# Nanobody design against a putative bacterial pterin-4-alpha-carbinolamine dehydratase

Target sequence: MRKRPSSRRVTKATPLPEADAARRLSAREARSRLQGLGGWTLKGGGIRKAYEFGDFLAAMRFVNRVASAAERACHHPDIDIRWNRVLLTLTTHDAGGLTSRDFALAGSCDRLAAAIS

Starting nanobody (numbered sequentially, not by an antibody scheme): QVQLQESGGGLVQPGGSLRLSCAASGFTSSDSEQSWVRQAPGEGREWVSTIFAILGLSYYADSVEGRFTIARDNVKNTLYLLMDSLKSDDTAVYYCARSESSSSPSRYQYWGQGTQVTVSS

Here is the predicted structure of the unmutated complex.
């Protein structure tokens, strides 16, 4: 008998409280998290990465996919678009710095970028 | 120490369904990226699906979108891959993989041993 997916098993992603995801990370924690990401750097209490694409339309496809993910996550980067280059900056303004959500969204953006040709 | 262990693979007919499980121990990070990756005999590794649990975001390779579902059971600390409408092309060893942001430049630092999925007519 085929087992169908249950809607009740939707991603309740972690047993950890929401507060842990919103906690401001120390500088040491942020540097450690950063080592797990390629091309992201610390800047002014946030993290940032520049992406380069083959042309303007590819860059815009990336930006639109980032926008959709950010809306679903309720967490939004600053986005600077210069032709085929996109600069993303992530921080958690309510925490006054970086949180686990910033690093998770950075990883998500890297996944989205890798899917653009 | 940290460990990932896959289970639930097996032999199934085309059009059939399977649920893979990946039990995790020793992980405490809420921001971990968790993925399924497969490797057919003599082939390179192929990314299948990723969940960013803390964000509630999931992504799928084009070849499996609409057929596979990635999910996480928070109580059991277990990652799942629910596979429907299986095809012979889905035959592979399936690995779960997990990132930790603490020590390494590679995307995934932890891998399970793999579970075999065979789809044959």
């Amino acid at each position: 008998m085929r087992k169908r997916p249950s809607s009740r098993r939707v991603t309740k992603a972690t047993p950890l409280p929401e507060a842990d995801a919103a906690r401001r990370l120390s500088a040491r924690e942020a540097r450690s998290r950063l080592q797990g990401l390629g091309g992201w750097t610390l800047k002014g209490g946030g993290i940032r990465k520049a992406y380069e694409f083959g042309d303007f339309l590819a860059a815009m496809r990336f930006v639109n996919r980032v926008a959709s993910a950010a809306e679903r996550a309720c967490h939004h980067p600053d986005i600077d678009i210069r032709w085929n280059r996109v600069l993303l900056t992530l921080t958690t303004h309510d925490a006054g710095g970086l949180t686990s959500r910033d690093f998770a969204l950075a990883g998500s953006c890297d996944r989205l970028a890798a899917a653009i040709s | 120490q940290v460990q990932l262990q896959e289970s639930g693979g097996g032999l199934v007919q085309p059009g059939g369904s399977l649920r893979l499980s990946c039990a995790a121990s020793g992980f405490t990070s809420s921001d971990s990226e968790q993925s399924w990756v497969r490797q057919a005999p003599g082939e390179g590794r192929e990314w299948v699906s990723t969940i960013f649990a803390i964000l509630g975001l999931s992504y799928y390779a084009d070849s499996v979108e609409g057929r596979f579902t990635i999910a996480r059971d928070n109580v059991k600390n277990t990652l799942y891959l629910l596979m429907d409408s299986l095809k012979s092309d889905d035959t592979a060893v399936y690995y779960c993989a997990r990132s930790e942001s603490s020590s390494s430049p590679s995307r995934y630092q932890y891998w399970g041993q793999g579970t075999q999925v065979t789809v044959s007519s």

Nothing here was measured: the structures and all effects on binding are a prediction model's guesses, presumably sensible ones.

1. The first mutant had proline in place of Ser102, a CDR3 residue that only grazed the target's Ser32 and Gln35. It ranked about level with the starting design, which remained the template for further changes. Proline rested against target Gln35 and Gly36, but the closer contact brought no evident benefit.

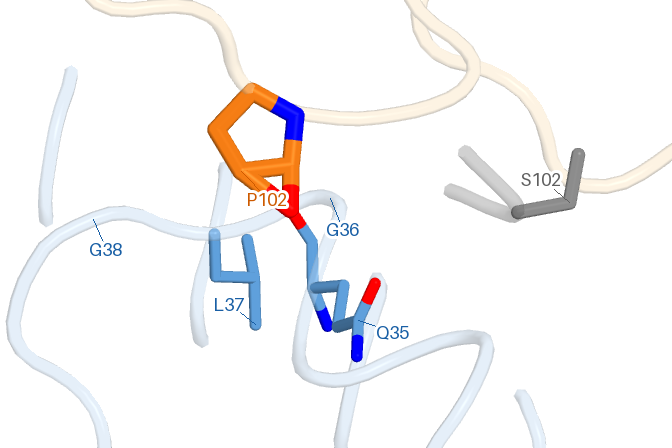
Proline in place of Ser102 near target Gln35 and Gly36, with the old binder laid onto the new pose (old side chain gray, new one orange, target residues blue). In every panel, a dashed line is a polar contact in that particular model; only those that persist from model to model count as bonds in the text.

2. Tyrosine went in place of Ser101 in CDR3, where serine had lain against target Arg33 and hydrogen-bonded to it. The result was a predicted gain, and this mutant became the template. The binder shifted, and tyrosine contacted Arg33 without the hydrogen bond. An aromatic ring offers arginine a broad surface, which may have been worth more than the lost bond.

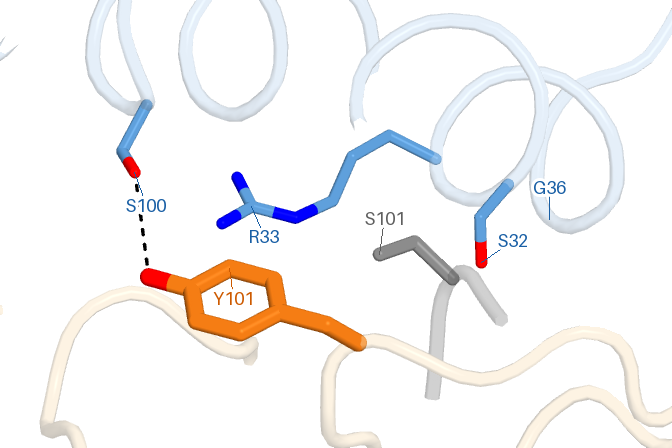
Tyrosine in place of Ser101, with target Ser32, Arg33, Gly36 and Ser100.

3. In CDR1, glycine was put in place of Ser30, which had touched target Leu16. The change was predicted to be tolerated, with no advantage, and was not kept. Glycine made no lasting contact with the target, suggesting that the touch on Leu16 contributed little.

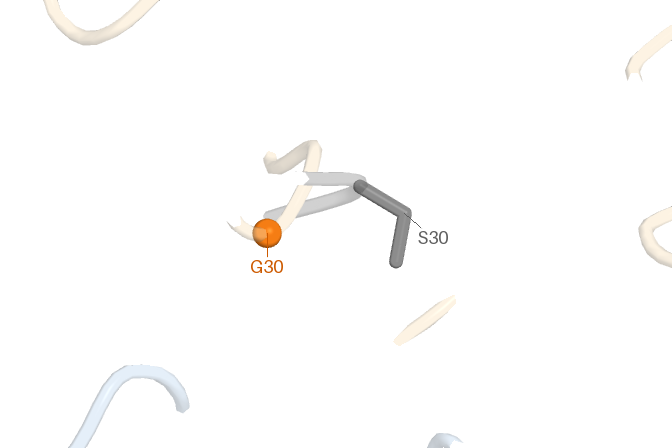
Glycine in place of Ser30, with the old binder laid onto the new pose and no target residue near enough to draw.

4. Arginine was tried in place of Ser106, a CDR3 residue with no consistent target contact. This mutant ranked far lower than the template and was dropped. It could not be placed reliably on the target. No lost contact of the serine explained this, though a long, charged side chain may have disturbed the loop.

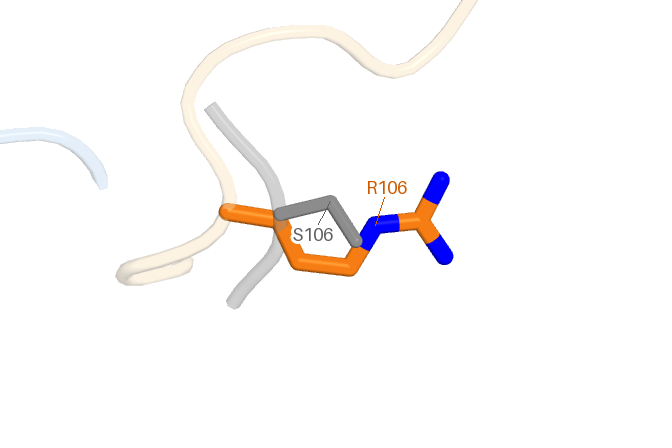
Arginine in place of Ser106, overlaid on the template's pose, with no target residue within drawing range.

5. The next mutant carried proline in place of Asp31 in CDR1. The aspartate had formed a salt bridge with target Arg33 and a hydrogen bond with target Ser100, against which it also lay. A large predicted loss followed, so the template stood. The binding position became uncertain, plausibly because proline can make neither polar interaction and also constrains the backbone.

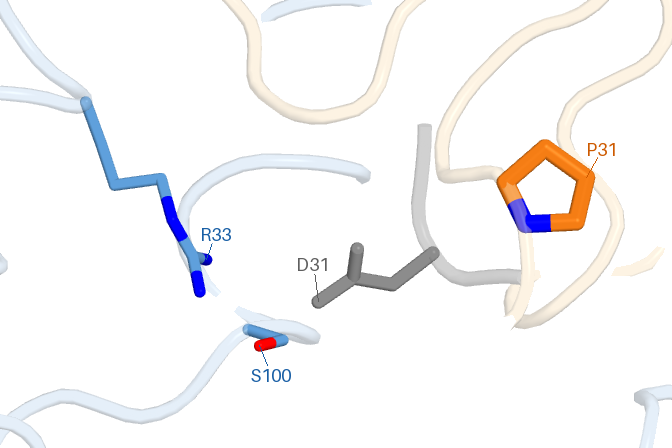
Proline in place of Asp31, overlaid on the template's pose beside target Arg33 and Ser100.

6. Glutamate was introduced in place of Gly56, which sat in CDR2 and just brushed target Ala13. By the score this mutant was far inferior, and it was set aside. No dependable arrangement of the complex emerged. Glycine may allow a backbone turn that positions the neighbouring binder residues Leu55 and Leu57, or there may have been no room for a charged side chain.

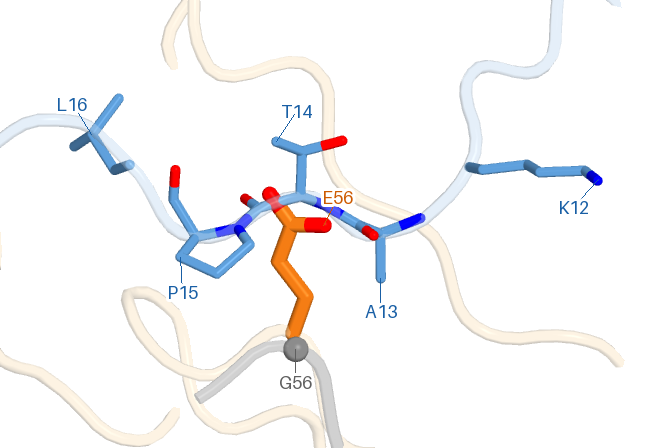
Glutamate in place of Gly56, overlaid on the template's pose, with the target stretch from Lys12 to Leu16.

7. Serine stood in place of Ile54, a CDR2 residue that had contacted target Ala21, Ser100 and Arg101 and made a backbone hydrogen bond to Arg101. The change was predicted to be severely damaging and was not retained. The binder had no well-defined position afterwards. Serine has the same backbone groups, so the likelier cause was the loss of isoleucine's nonpolar bulk.

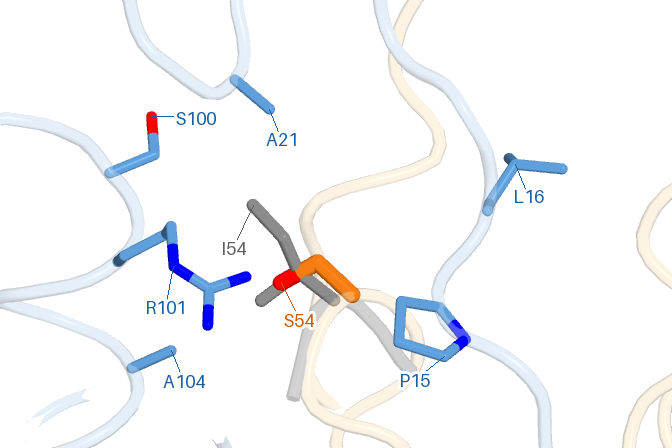
Serine in place of Ile54, overlaid on the template's pose near target Ala21, Ser100, Arg101 and Ala104.

8. Glycine was put in place of Ser106, the CDR3 serine that lacked a steady partner on the target. This mutant ranked far higher and became the template. Glycine made no steady contact either, but the binder moved: its Ser103 met target Gly36, its Ser104 formed a backbone-to-backbone hydrogen bond with that glycine, and its Leu57 reached target Ala73. Binder Ser30 left target Leu16, and binder Glu33 lost its salt bridge to target Arg111. Taken with the arginine mutant, this suggested that a small, flexible residue at 106 lets CDR3 settle against the target loop.

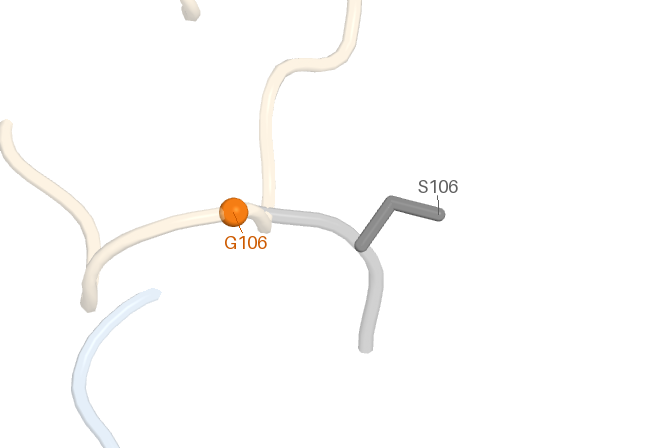
Glycine in place of Ser106, with the old binder laid onto the new pose and no target residue close enough to show.

9. Three changes came together: aspartate in place of Gly56 in CDR2, and glutamate in place of both Tyr101 and Ser102 in CDR3. Gly56 had skimmed target Arg72, Tyr101 had leaned on target Arg33, and Ser102 had lightly touched target Arg33, Gly36, Leu37, Phe103 and Ala104. The predicted loss was large, and none was kept. There was no trustworthy pose from which to read contacts. Losing the glycine, removing the ring or placing charge near nonpolar residues could each have been responsible.

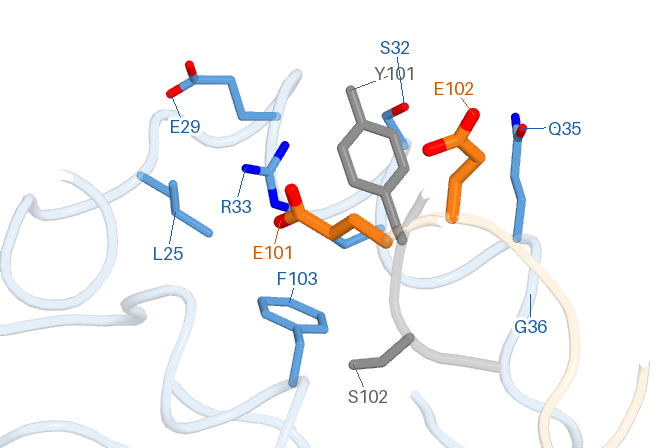
Glutamates in place of Tyr101 and Ser102, overlaid on the template's pose near target Glu29, Arg33, Gly36 and Phe103.

10. Tryptophan went in place of Leu57 in CDR2, where leucine had lain along Ala69, Arg72 and Ala73 of a target helix. The modelled interaction got much weaker, so leucine stayed. The prediction did not settle on a clear binding position. Probably the large, rigid indole could not fit a surface that suited a smaller aliphatic side chain.

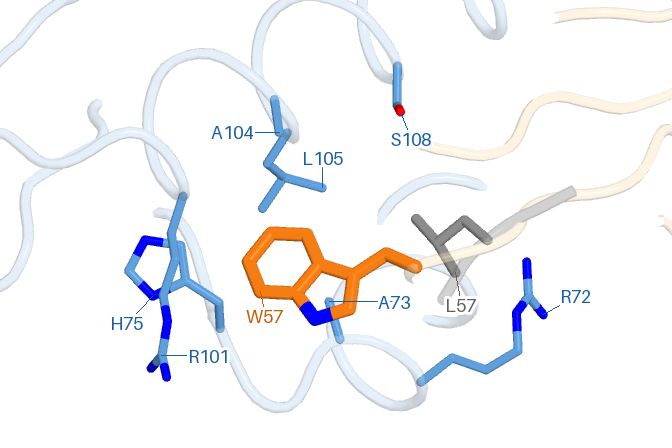
Tryptophan in place of Leu57, with target residues including Arg72, Ala73, Leu105 and Ser108.

11. This mutant combined proline in place of Ala53 and threonine in place of Ser58, both in CDR2, with proline in place of Ser102 in CDR3. Neither CDR2 residue had held a target contact, while Ser102 had only skirted target Arg33, Gly36, Leu37, Phe103 and Ala104. The combination was superior by the score and became the template. Pro53 and Thr58 still had no steady partners, but Pro102 nestled against target Phe103 and Ala104, a different patch from the one it met in the first mutant. That nonpolar contact or stiffer loops may have helped, although no single change could be credited.

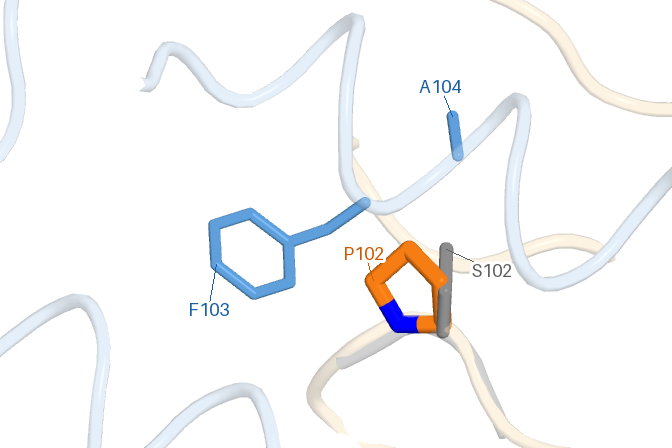
Proline in place of Ser102, with target Phe103 and Ala104.

12. Leucine was tested in place of Arg107, a CDR3 residue in marginal contact with target Gly36. The ranking was essentially unchanged, and the template was kept. Although the binder shifted, leucine also only grazed Gly36, so the positive charge appeared dispensable.

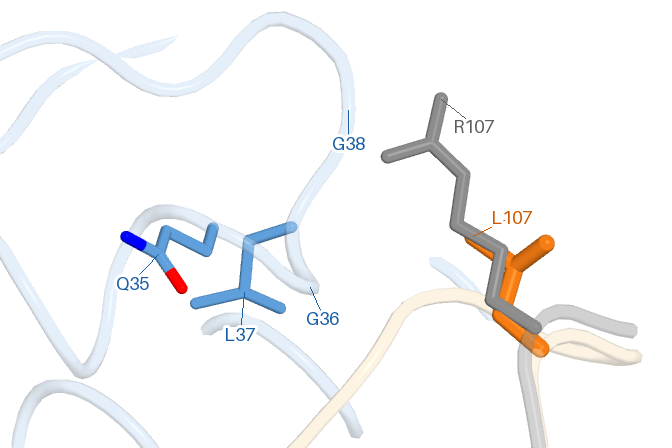
Leucine in place of Arg107, with target Gln35, Gly36, Leu37 and Gly38.

13. In CDR2, lysine was put in place of Leu55, which had sat among target Ala73, Arg101, Ala104 and Leu105. The mutant ranked far lower and was discarded. Its position on the target could not be predicted with confidence. Lysine would presumably have brought a positive charge into a largely nonpolar site bordered by an arginine.

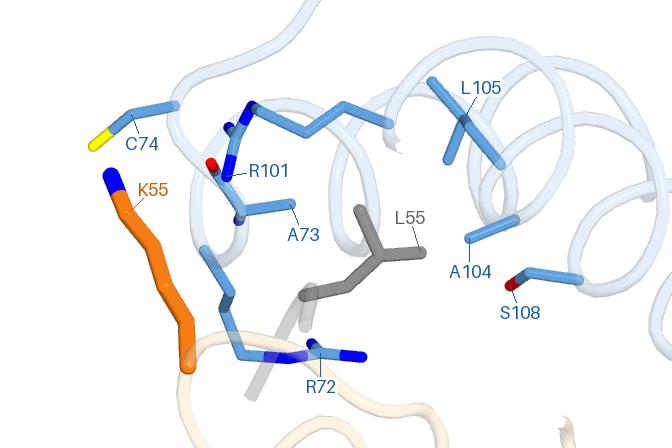
Lysine in place of Leu55, overlaid on the template's pose near target Ala73, Arg101, Ala104 and Leu105.

14. Methionine was placed in CDR2 in place of Phe52, which had covered target Ala104, Gly107 and Ser108. This was predicted to be highly damaging, and phenylalanine was retained. Methionine scarcely reached those residues, and binder Ile54 lost its backbone hydrogen bond to target Arg101, although binder Glu33 regained its salt bridge to target Arg111. Small residues leave a fairly flat face on this helix, which a ring probably covers better than a flexible chain.

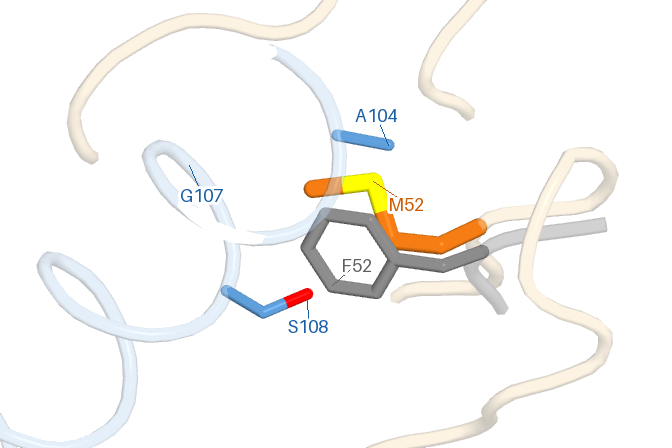
Methionine in place of Phe52, with target Ala104, Gly107 and Ser108.

15. Tryptophan in place of Gln34 in CDR1 was combined with two CDR3 changes, aspartate in place of Glu100 and glutamate in place of Arg107. Of the old residues, only Arg107 had touched the target, faintly, at Gly36. The mutant was far inferior by the score and was not carried forward. Trp34 and Asp100 made no steady contact, and Glu107 merely brushed Gly36, but the binder moved. Its Phe52 left target Ala104, and its Ile54 and Ser104 lost hydrogen bonds to target Arg101 and Asp110 respectively, while its Glu33 again paired with target Arg111. The harm seemed indirect, perhaps through altered loop shapes, and could not be assigned to one change.

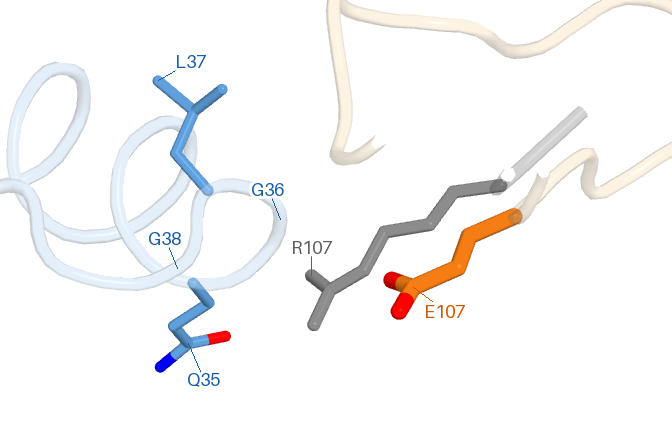
Glutamate in place of Arg107, with the target segment from Gln35 to Gly38.

16. Glycine went in place of Asp31, the CDR1 residue that held a salt bridge to target Arg33 and a hydrogen bond to target Ser100. The modelled interaction became far weaker, leaving the template as it was. No reliable pose was found. Since flexible glycine and rigid proline both fared badly here, the missing carboxylate was the likeliest common cause.

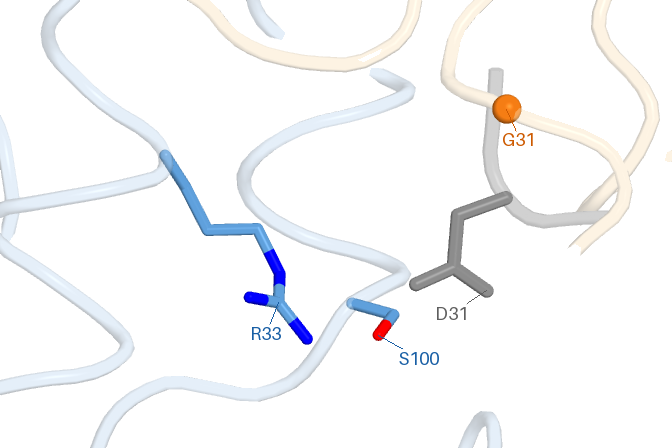
Glycine in place of Asp31, overlaid on the template's pose with target Arg33 and Ser100.

17. Asparagine was tried in place of Arg107, which lay in CDR3 just within reach of target Gly36. The change was predicted to be neutral and was not adopted. Asparagine hydrogen-bonded to the backbone of Gly36, while binder Ile54 lost contact with target Ala104. These effects may have cancelled, or both may have been minor.

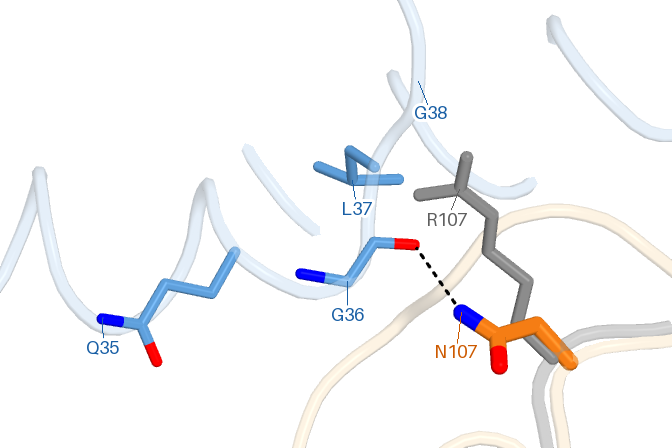
Asparagine in place of Arg107, alongside target Gln35, Gly36, Leu37 and Gly38.

The best design overall was mutant 11, which carried Pro53, Thr58, Tyr101, Pro102 and Gly106. It ranked far higher than the starting nanobody, and its interface was predicted with confidence.

Final sequence: QVQLQESGGGLVQPGGSLRLSCAASGFTSSDSEQSWVRQAPGEGREWVSTIFPILGLTYYADSVEGRFTIARDNVKNTLYLLMDSLKSDDTAVYYCARSEYPSSPGRYQYWGQGTQVTVSS

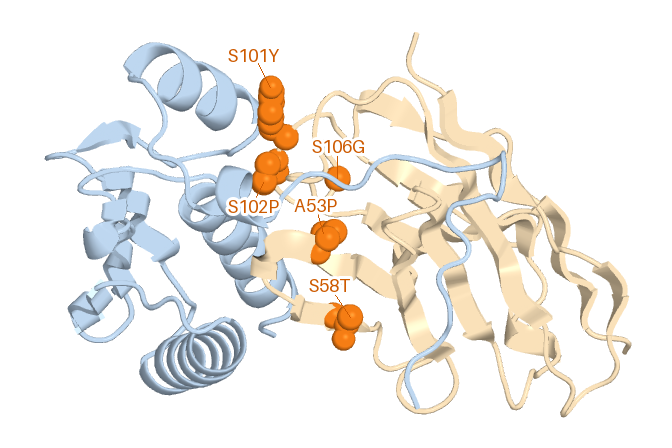
The whole final complex, with the target pale blue, the binder pale orange and the side chains that differ from the start as orange spheres.

Against this target, the predictions favored a nonpolar CDR2 laid across the helices. That meant an aromatic ring at binder position 52 over target Ala104, Gly107 and Ser108, and aliphatic side chains at 54, 55 and 57 against the surface around target Ala73, Arg101 and Ala104. At target Arg33, they favored a carboxylate at binder position 31 and tyrosine over serine at 101. Glycine at 106 was preferred, apparently because it let binder Ser103 and Ser104 reach target Gly36. Pro102 lay on target Phe103 and Ala104, but its gain was seen only together with Pro53 and Thr58. Binder Trp47, Thr50, Tyr59, Pro105 and Tyr108 surrounded target Arg111, though none was varied.

Binder positions 30 and 107 tolerated the single changes tried, and the salt bridge from binder Glu33 to target Arg111 was not needed for a high rank. The predictions argued against removing the acid at 31 or the ring at 52, and against a small polar residue at 54, a positive charge at 55, an acid in place of Gly56, a bulky ring at 57 or arginine at 106.